Reshaping a minibinder against ribosomal protein bS16

The starting design was a helical minibinder of 68 residues, modelled against bS16, a protein of the bacterial small ribosomal subunit. All the structures and binding outcomes described here were predicted by computation, and none was measured.

Target sequence: MERIRLQRFGRCHQPFYAIVVANKKSKRDGKCIERLGYYNPFAAGSEKTINLNIERYQYWFEKGAQPSDKAKYLFKLAKKTLRTENESQ

Starting binder: SAALARRLDRAFDALSDKDMDRMIAVAKENGGRPRRARRKAKKKYSSPLLIRVIRLMAMMMGEEVDDD

The predicted pose of the binder on its target:
Amino acid sequence: MERIRLQRFGRCHQPFYAIVVANKKSKRDGKCIERLGYYNPFAAGSEKTINLNIERYQYWFEKGAQPSDKAKYLFKLAKKTLRTENESQ
Amino acid sequence: SAALARRLDRAFDALSDKDMDRMIAVAKENGGRPRRARRKAKKKYSSPLLIRVIRLMAMMMGEEVDDD
Repeated sequence: MERIRLQRFGRCHQPFYAIVVANKKSKRDGKCIERLGYYNPFAAGSEKTINLNIERYQYWFEKGAQPSDKAKYLFKLAKKTLRTENESQ
Repeated sequence: SAALARRLDRAFDALSDKDMDRMIAVAKENGGRPRRARRKAKKKYSSPLLIRVIRLMAMMMGEEVDDD
């Protein structure tokens, strides 16, 4: 069973998270089926806090992949951010 | 620093959605960098768990964290 979860990613001393689809039994060794985006909790300046491919997230969710609580939160945040950008034009 | 990373992952996973909202808002005010907890910053972080996550992230970024 696939899962949508956060995987810590980035340079040494920088807590940067990738949002990934991975097999339930996959270790944190970095193997994932697909990367859906990223979350940077301390994005600075013009850096984005979140970037998520909503369509691929929904695709995997509809196929039965189970999102973690953090993945669910970030999906909601990404949808909110995207709508705000589109409507502000 | 594998032990530090595991502590961070555990604490981060335990954050509520409200804690996540708070962390993002405060990070934007601080220019995106975790900081040592100040008196005013502690008031902005309403959750002890969130304060722990911020401190762990600062430690991973190599900042000194000697004020509690």

The binder's first helix lay across target strand residues L6, R8, Y17 and Y39, and its second leaned on K70 and Y73 in a target helix. Side chains from the second, third and fourth helices gathered around target loop residue F42.

The first variant carried M60Q in the fourth helix, where methionine had grazed target R8 and H13. It ranked higher and became the best design so far. Glutamine settled against target P15, and binder D9 gained a hydrogen bond to target Y17. A polar side chain may better suit the edge of this largely polar loop.

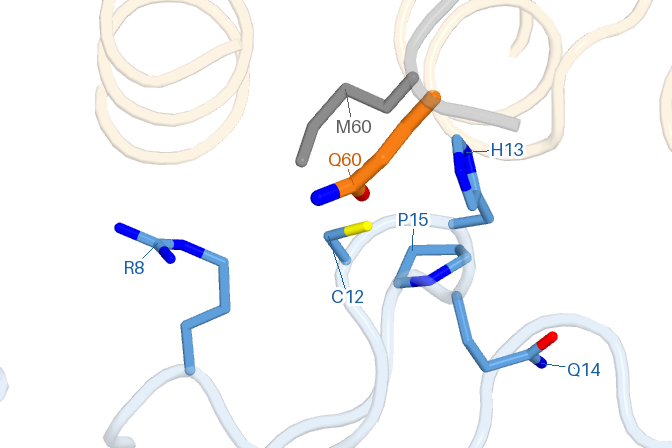
M60Q near target H13 and P15, with the old side chain gray, the new one orange and target residues blue. Only one of the repeated predictions is pictured each time, with dashes for its possible hydrogen bonds; the text counts only contacts that most of the models share.

D9F replaced that first-helix aspartate, which also formed a salt bridge with target R8 and touched R28. The substitution was computed to be unfavorable and was dropped. The ring met target L6, R8, Y17 and R28, but binder F12, D13 and D21 each lost a polar interaction. It may have competed with binder F12, which already covered part of that patch.

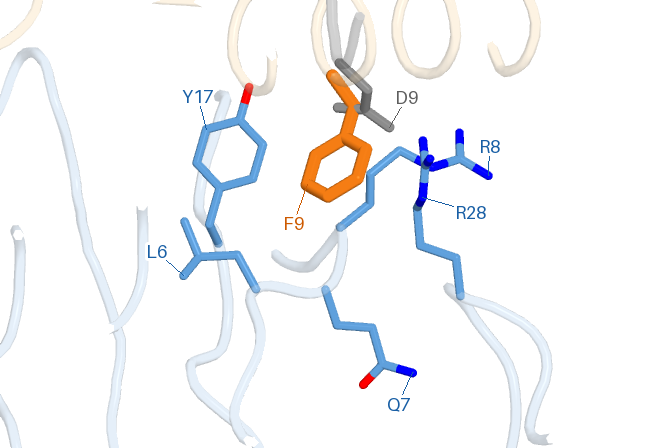
D9F among target L6, R8, Y17 and R28.

G31L changed a binder loop glycine that skimmed target A43 and A44. This variant ranked far lower, and the binder could no longer be placed reliably. The loop probably needed glycine's small size or backbone freedom.

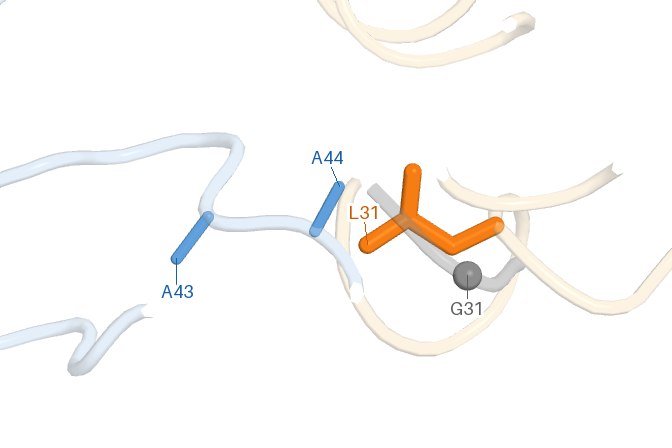
G31L overlaid on the earlier pose, beside target A43 and A44.

In the second helix, D17S shortened an aspartate resting on target Y73. The ranking was about the same, so aspartate stayed. Serine kept the contact, suggesting that charge mattered little there at this stage.

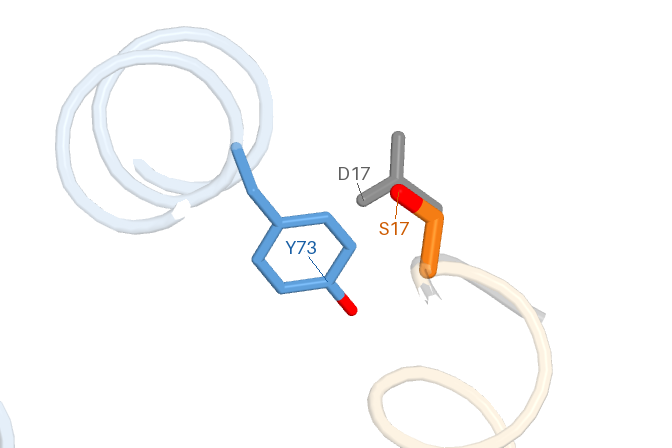
D17S beside target Y73.

M20I altered a second-helix methionine nestled among target Y39, K70 and Y73. It was computed to be strongly unfavorable, leaving no dependable pose. Isoleucine branches near the backbone and may not fit where a slender, flexible methionine can.

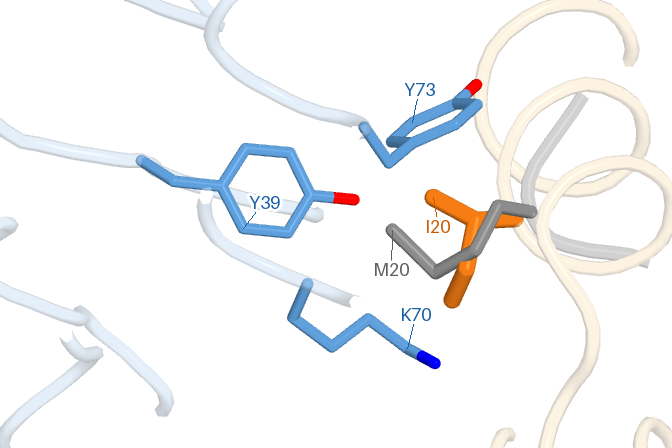
M20I overlaid on the earlier pose, with target Y39, K70 and Y73.

The next variant combined A2S, F12M and I24N. In the first helix, A2 had no lasting contact, while F12 lay against target L6, Y17, Y39 and K70. In the second, I24 touched target Y39 and Y73. The trio ranked higher and was carried forward. Binder N24 hydrogen-bonded to both tyrosines, M12 only brushed the target, and S2 stayed clear of it. The new bonds plausibly outweighed those lost by binder D9 and D13, although no substitution was tested alone.

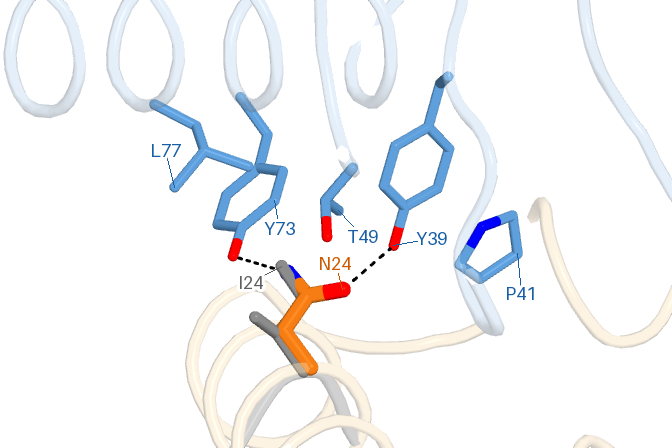
I24N with target Y39 and Y73.

D13E and M57L came together, changing a first-helix salt bridge to target R28 and a fourth-helix contact with target P41 and F42. The pair ranked lower. Glutamate lay against target K70 instead, while leucine kept methionine's partners and added target P15. The lost salt bridge may have been the cost, but either substitution could have been responsible.

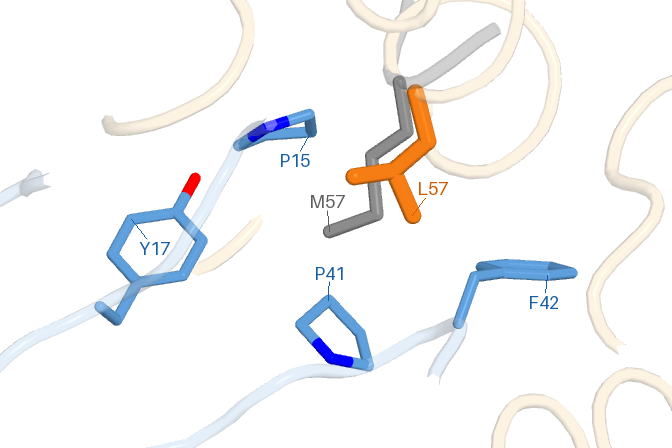
M57L beside target P15, P41 and F42.

M12R replaced the binder methionine that lightly touched target Y17 and K70. It ranked far lower, with no trustworthy placement. A positive charge was probably unwelcome near target K70 and R28.

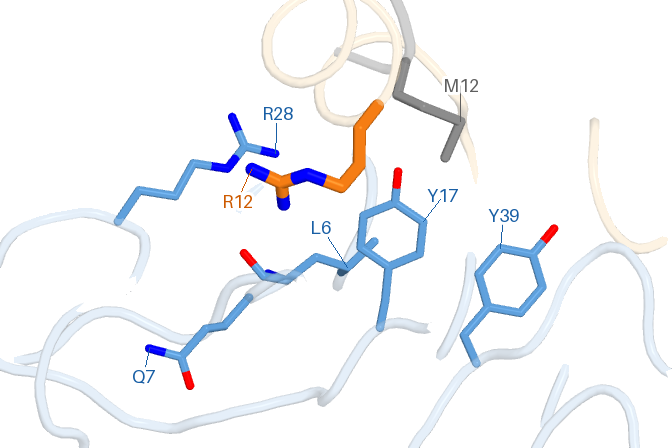
M12R overlaid on the earlier pose, near target Y17, R28 and Y39.

Another variant joined A5S, D21M and G32F. Binder A5 had touched target R8, binder D21 had hydrogen-bonded to target Y73, and the loop glycine had grazed target F42 and A43. The combination was computed to be strongly unfavorable. Serine hydrogen-bonded to target R8 and phenylalanine met target F42 and A44, but methionine scarcely reached Y73, and binder I54 lost its contact with F42. The missing Y73 bonds and crowding around F42 were both plausible causes.

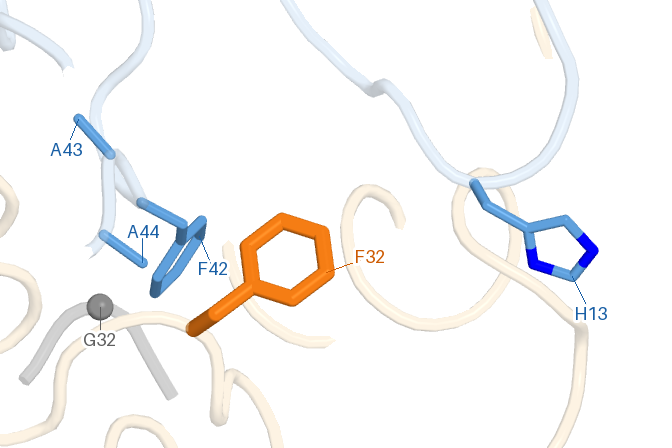
G32F near target F42, A43 and A44.

M12V put valine in place of the methionine brushing target Y17 and K70. The variant ranked far lower and its pose was uncertain. Those faint contacts did not explain so large a drop, though valine's short reach and poor fit in helices might.

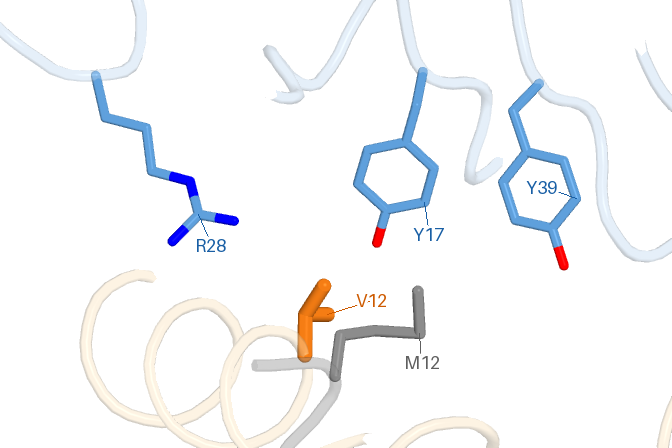
M12V overlaid on the earlier pose, near target Y17, R28 and Y39.

D17N revisited the binder aspartate on target Y73, which by now also formed a salt bridge with target K76. It was computed to be very unfavorable. Asparagine kept the tyrosine contact but lost the bridge, and binder I54 and M61 came away from target F42. Charge seemed to matter more than when serine was tried, before this bridge had appeared.

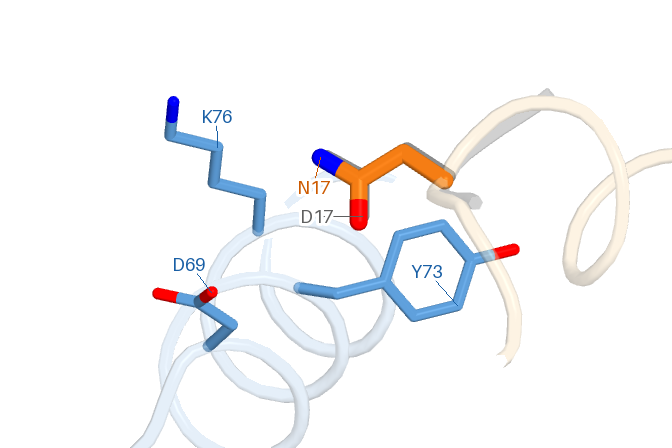
D17N beside target Y73 and K76.

D9L removed the binder aspartate that now paired with both target R8 and R28. It ranked lower. Leucine touched only target Y17, apparently too little return for two salt bridges, while packing elsewhere saw both gains and losses.

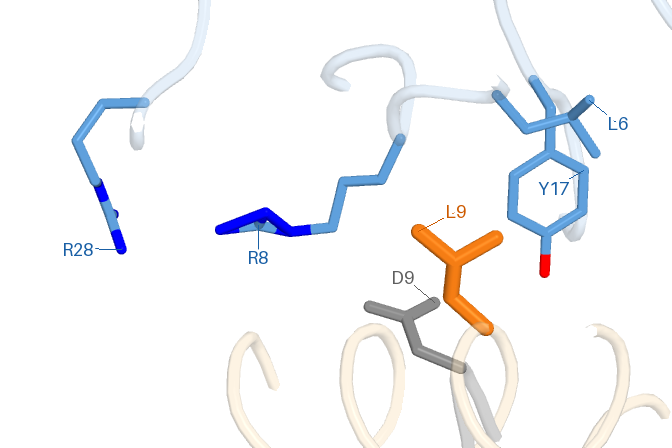
D9L among target L6, R8, Y17 and R28.

D17Y placed a ring where the binder aspartate met target Y73 and K76. This was computed to be unfavorable. The tyrosine rested on target D69 and Y73 and hydrogen-bonded to the D69 backbone, which perhaps made up for only part of the lost salt bridge.

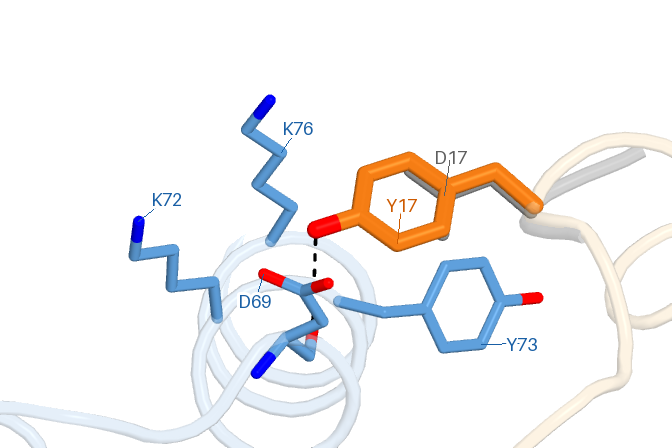
D17Y with target D69, Y73 and K76.

Q60Y enlarged the fourth-helix glutamine, then in glancing contact with target C12. The ranking hardly moved, and glutamine was retained. Tyrosine reached target R8, H13, Q14 and P15, but binder D9 lost its bridge to target R28, possibly cancelling the gain.

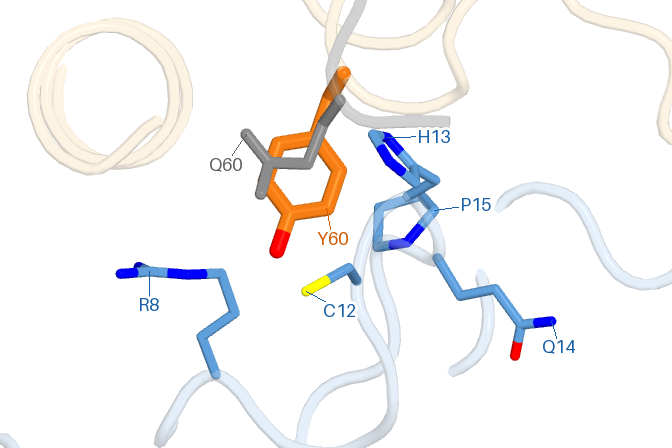
Q60Y beside target R8, H13, Q14 and P15.

D9F was then tried again, replacing the aspartate bridged to target R8 and R28. This time it ranked higher and became the best design so far. As before, the ring covered target L6, R8, Y17 and R28. Binder D13 exchanged its salt bridge for a backbone hydrogen bond to target K70. Of the three substitutions adopted since the earlier attempt, F12M seemed the likeliest reason for the reversal, since it removed a rival ring from this patch. Leucine had presumably been too small to fill the space.

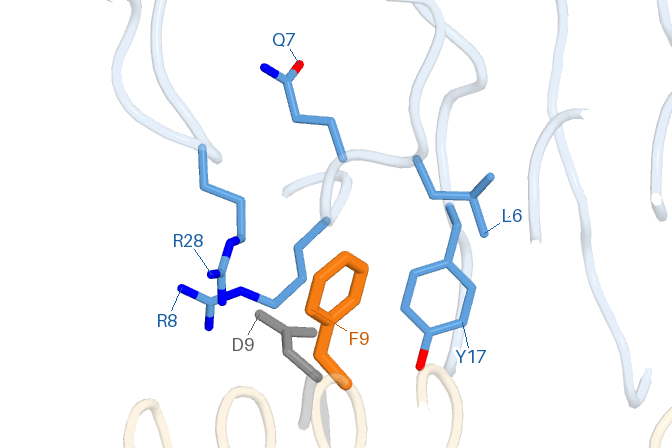
D9F against target L6, R8, Y17 and R28.

L8A and P34A trimmed a first-helix leucine that skimmed target P15 and Y17 and replaced a third-helix proline resting on target F42. Together they were computed to be favorable and were kept. Binder A8 still grazed Y17 and A34 stayed on F42, while binder M12, M23 and M57 gained contacts with target Y39, F42 and Y17, respectively. Small, helix-friendly alanines may have let the binder settle closer, though their separate effects were unknown.

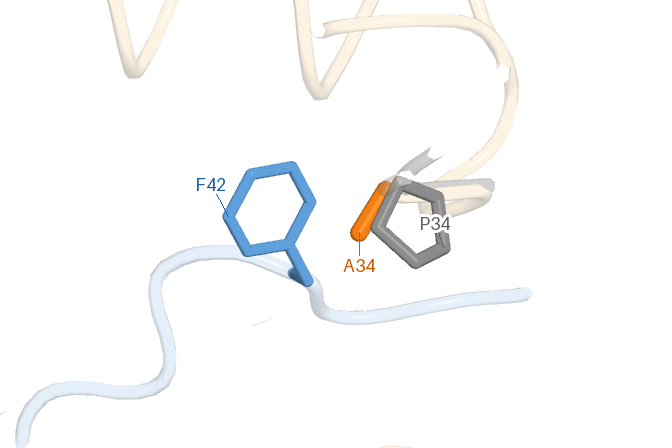
P34A beside target F42.

That variant was the best overall, carrying A2S, L8A, D9F, F12M, I24N, P34A and M60Q. It ranked far higher than the start, with a confidently predicted interface.

Final binder: SSALARRAFRAMDALSDKDMDRMNAVAKENGGRARRARRKAKKKYSSPLLIRVIRLMAMQMGEEVDDD

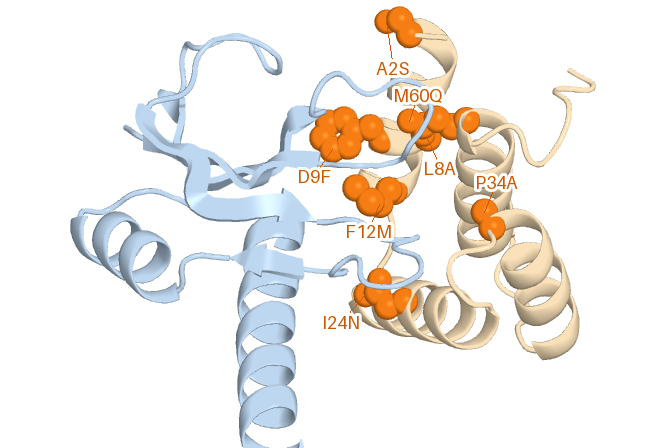
The final complex, with the target pale blue, the binder pale orange and side chains that differ from the start as orange spheres.

For this target, the predictions favored a nonpolar cradle around F42, built from binder M23, A27, A34, A37, I54, M57 and M61. Over target L6, R8 and Y17 they favored a single aromatic ring, binder F9, with a flexible methionine beside it at position 12. Around target Y39 and Y73 they favored unbranched M20 and the hydrogen-bonding D21 and N24 on the binder. Aspartate suited binder position 17 near target K76, and glutamine or tyrosine suited position 60.

The predictions argued against arginine or valine at binder position 12, isoleucine at 20, leucine at 9 or in place of loop glycine 31, and phenylalanines at both 9 and 12. Extra contacts alone did not ensure a higher rank, and the value of a side chain could change once its neighbors had changed.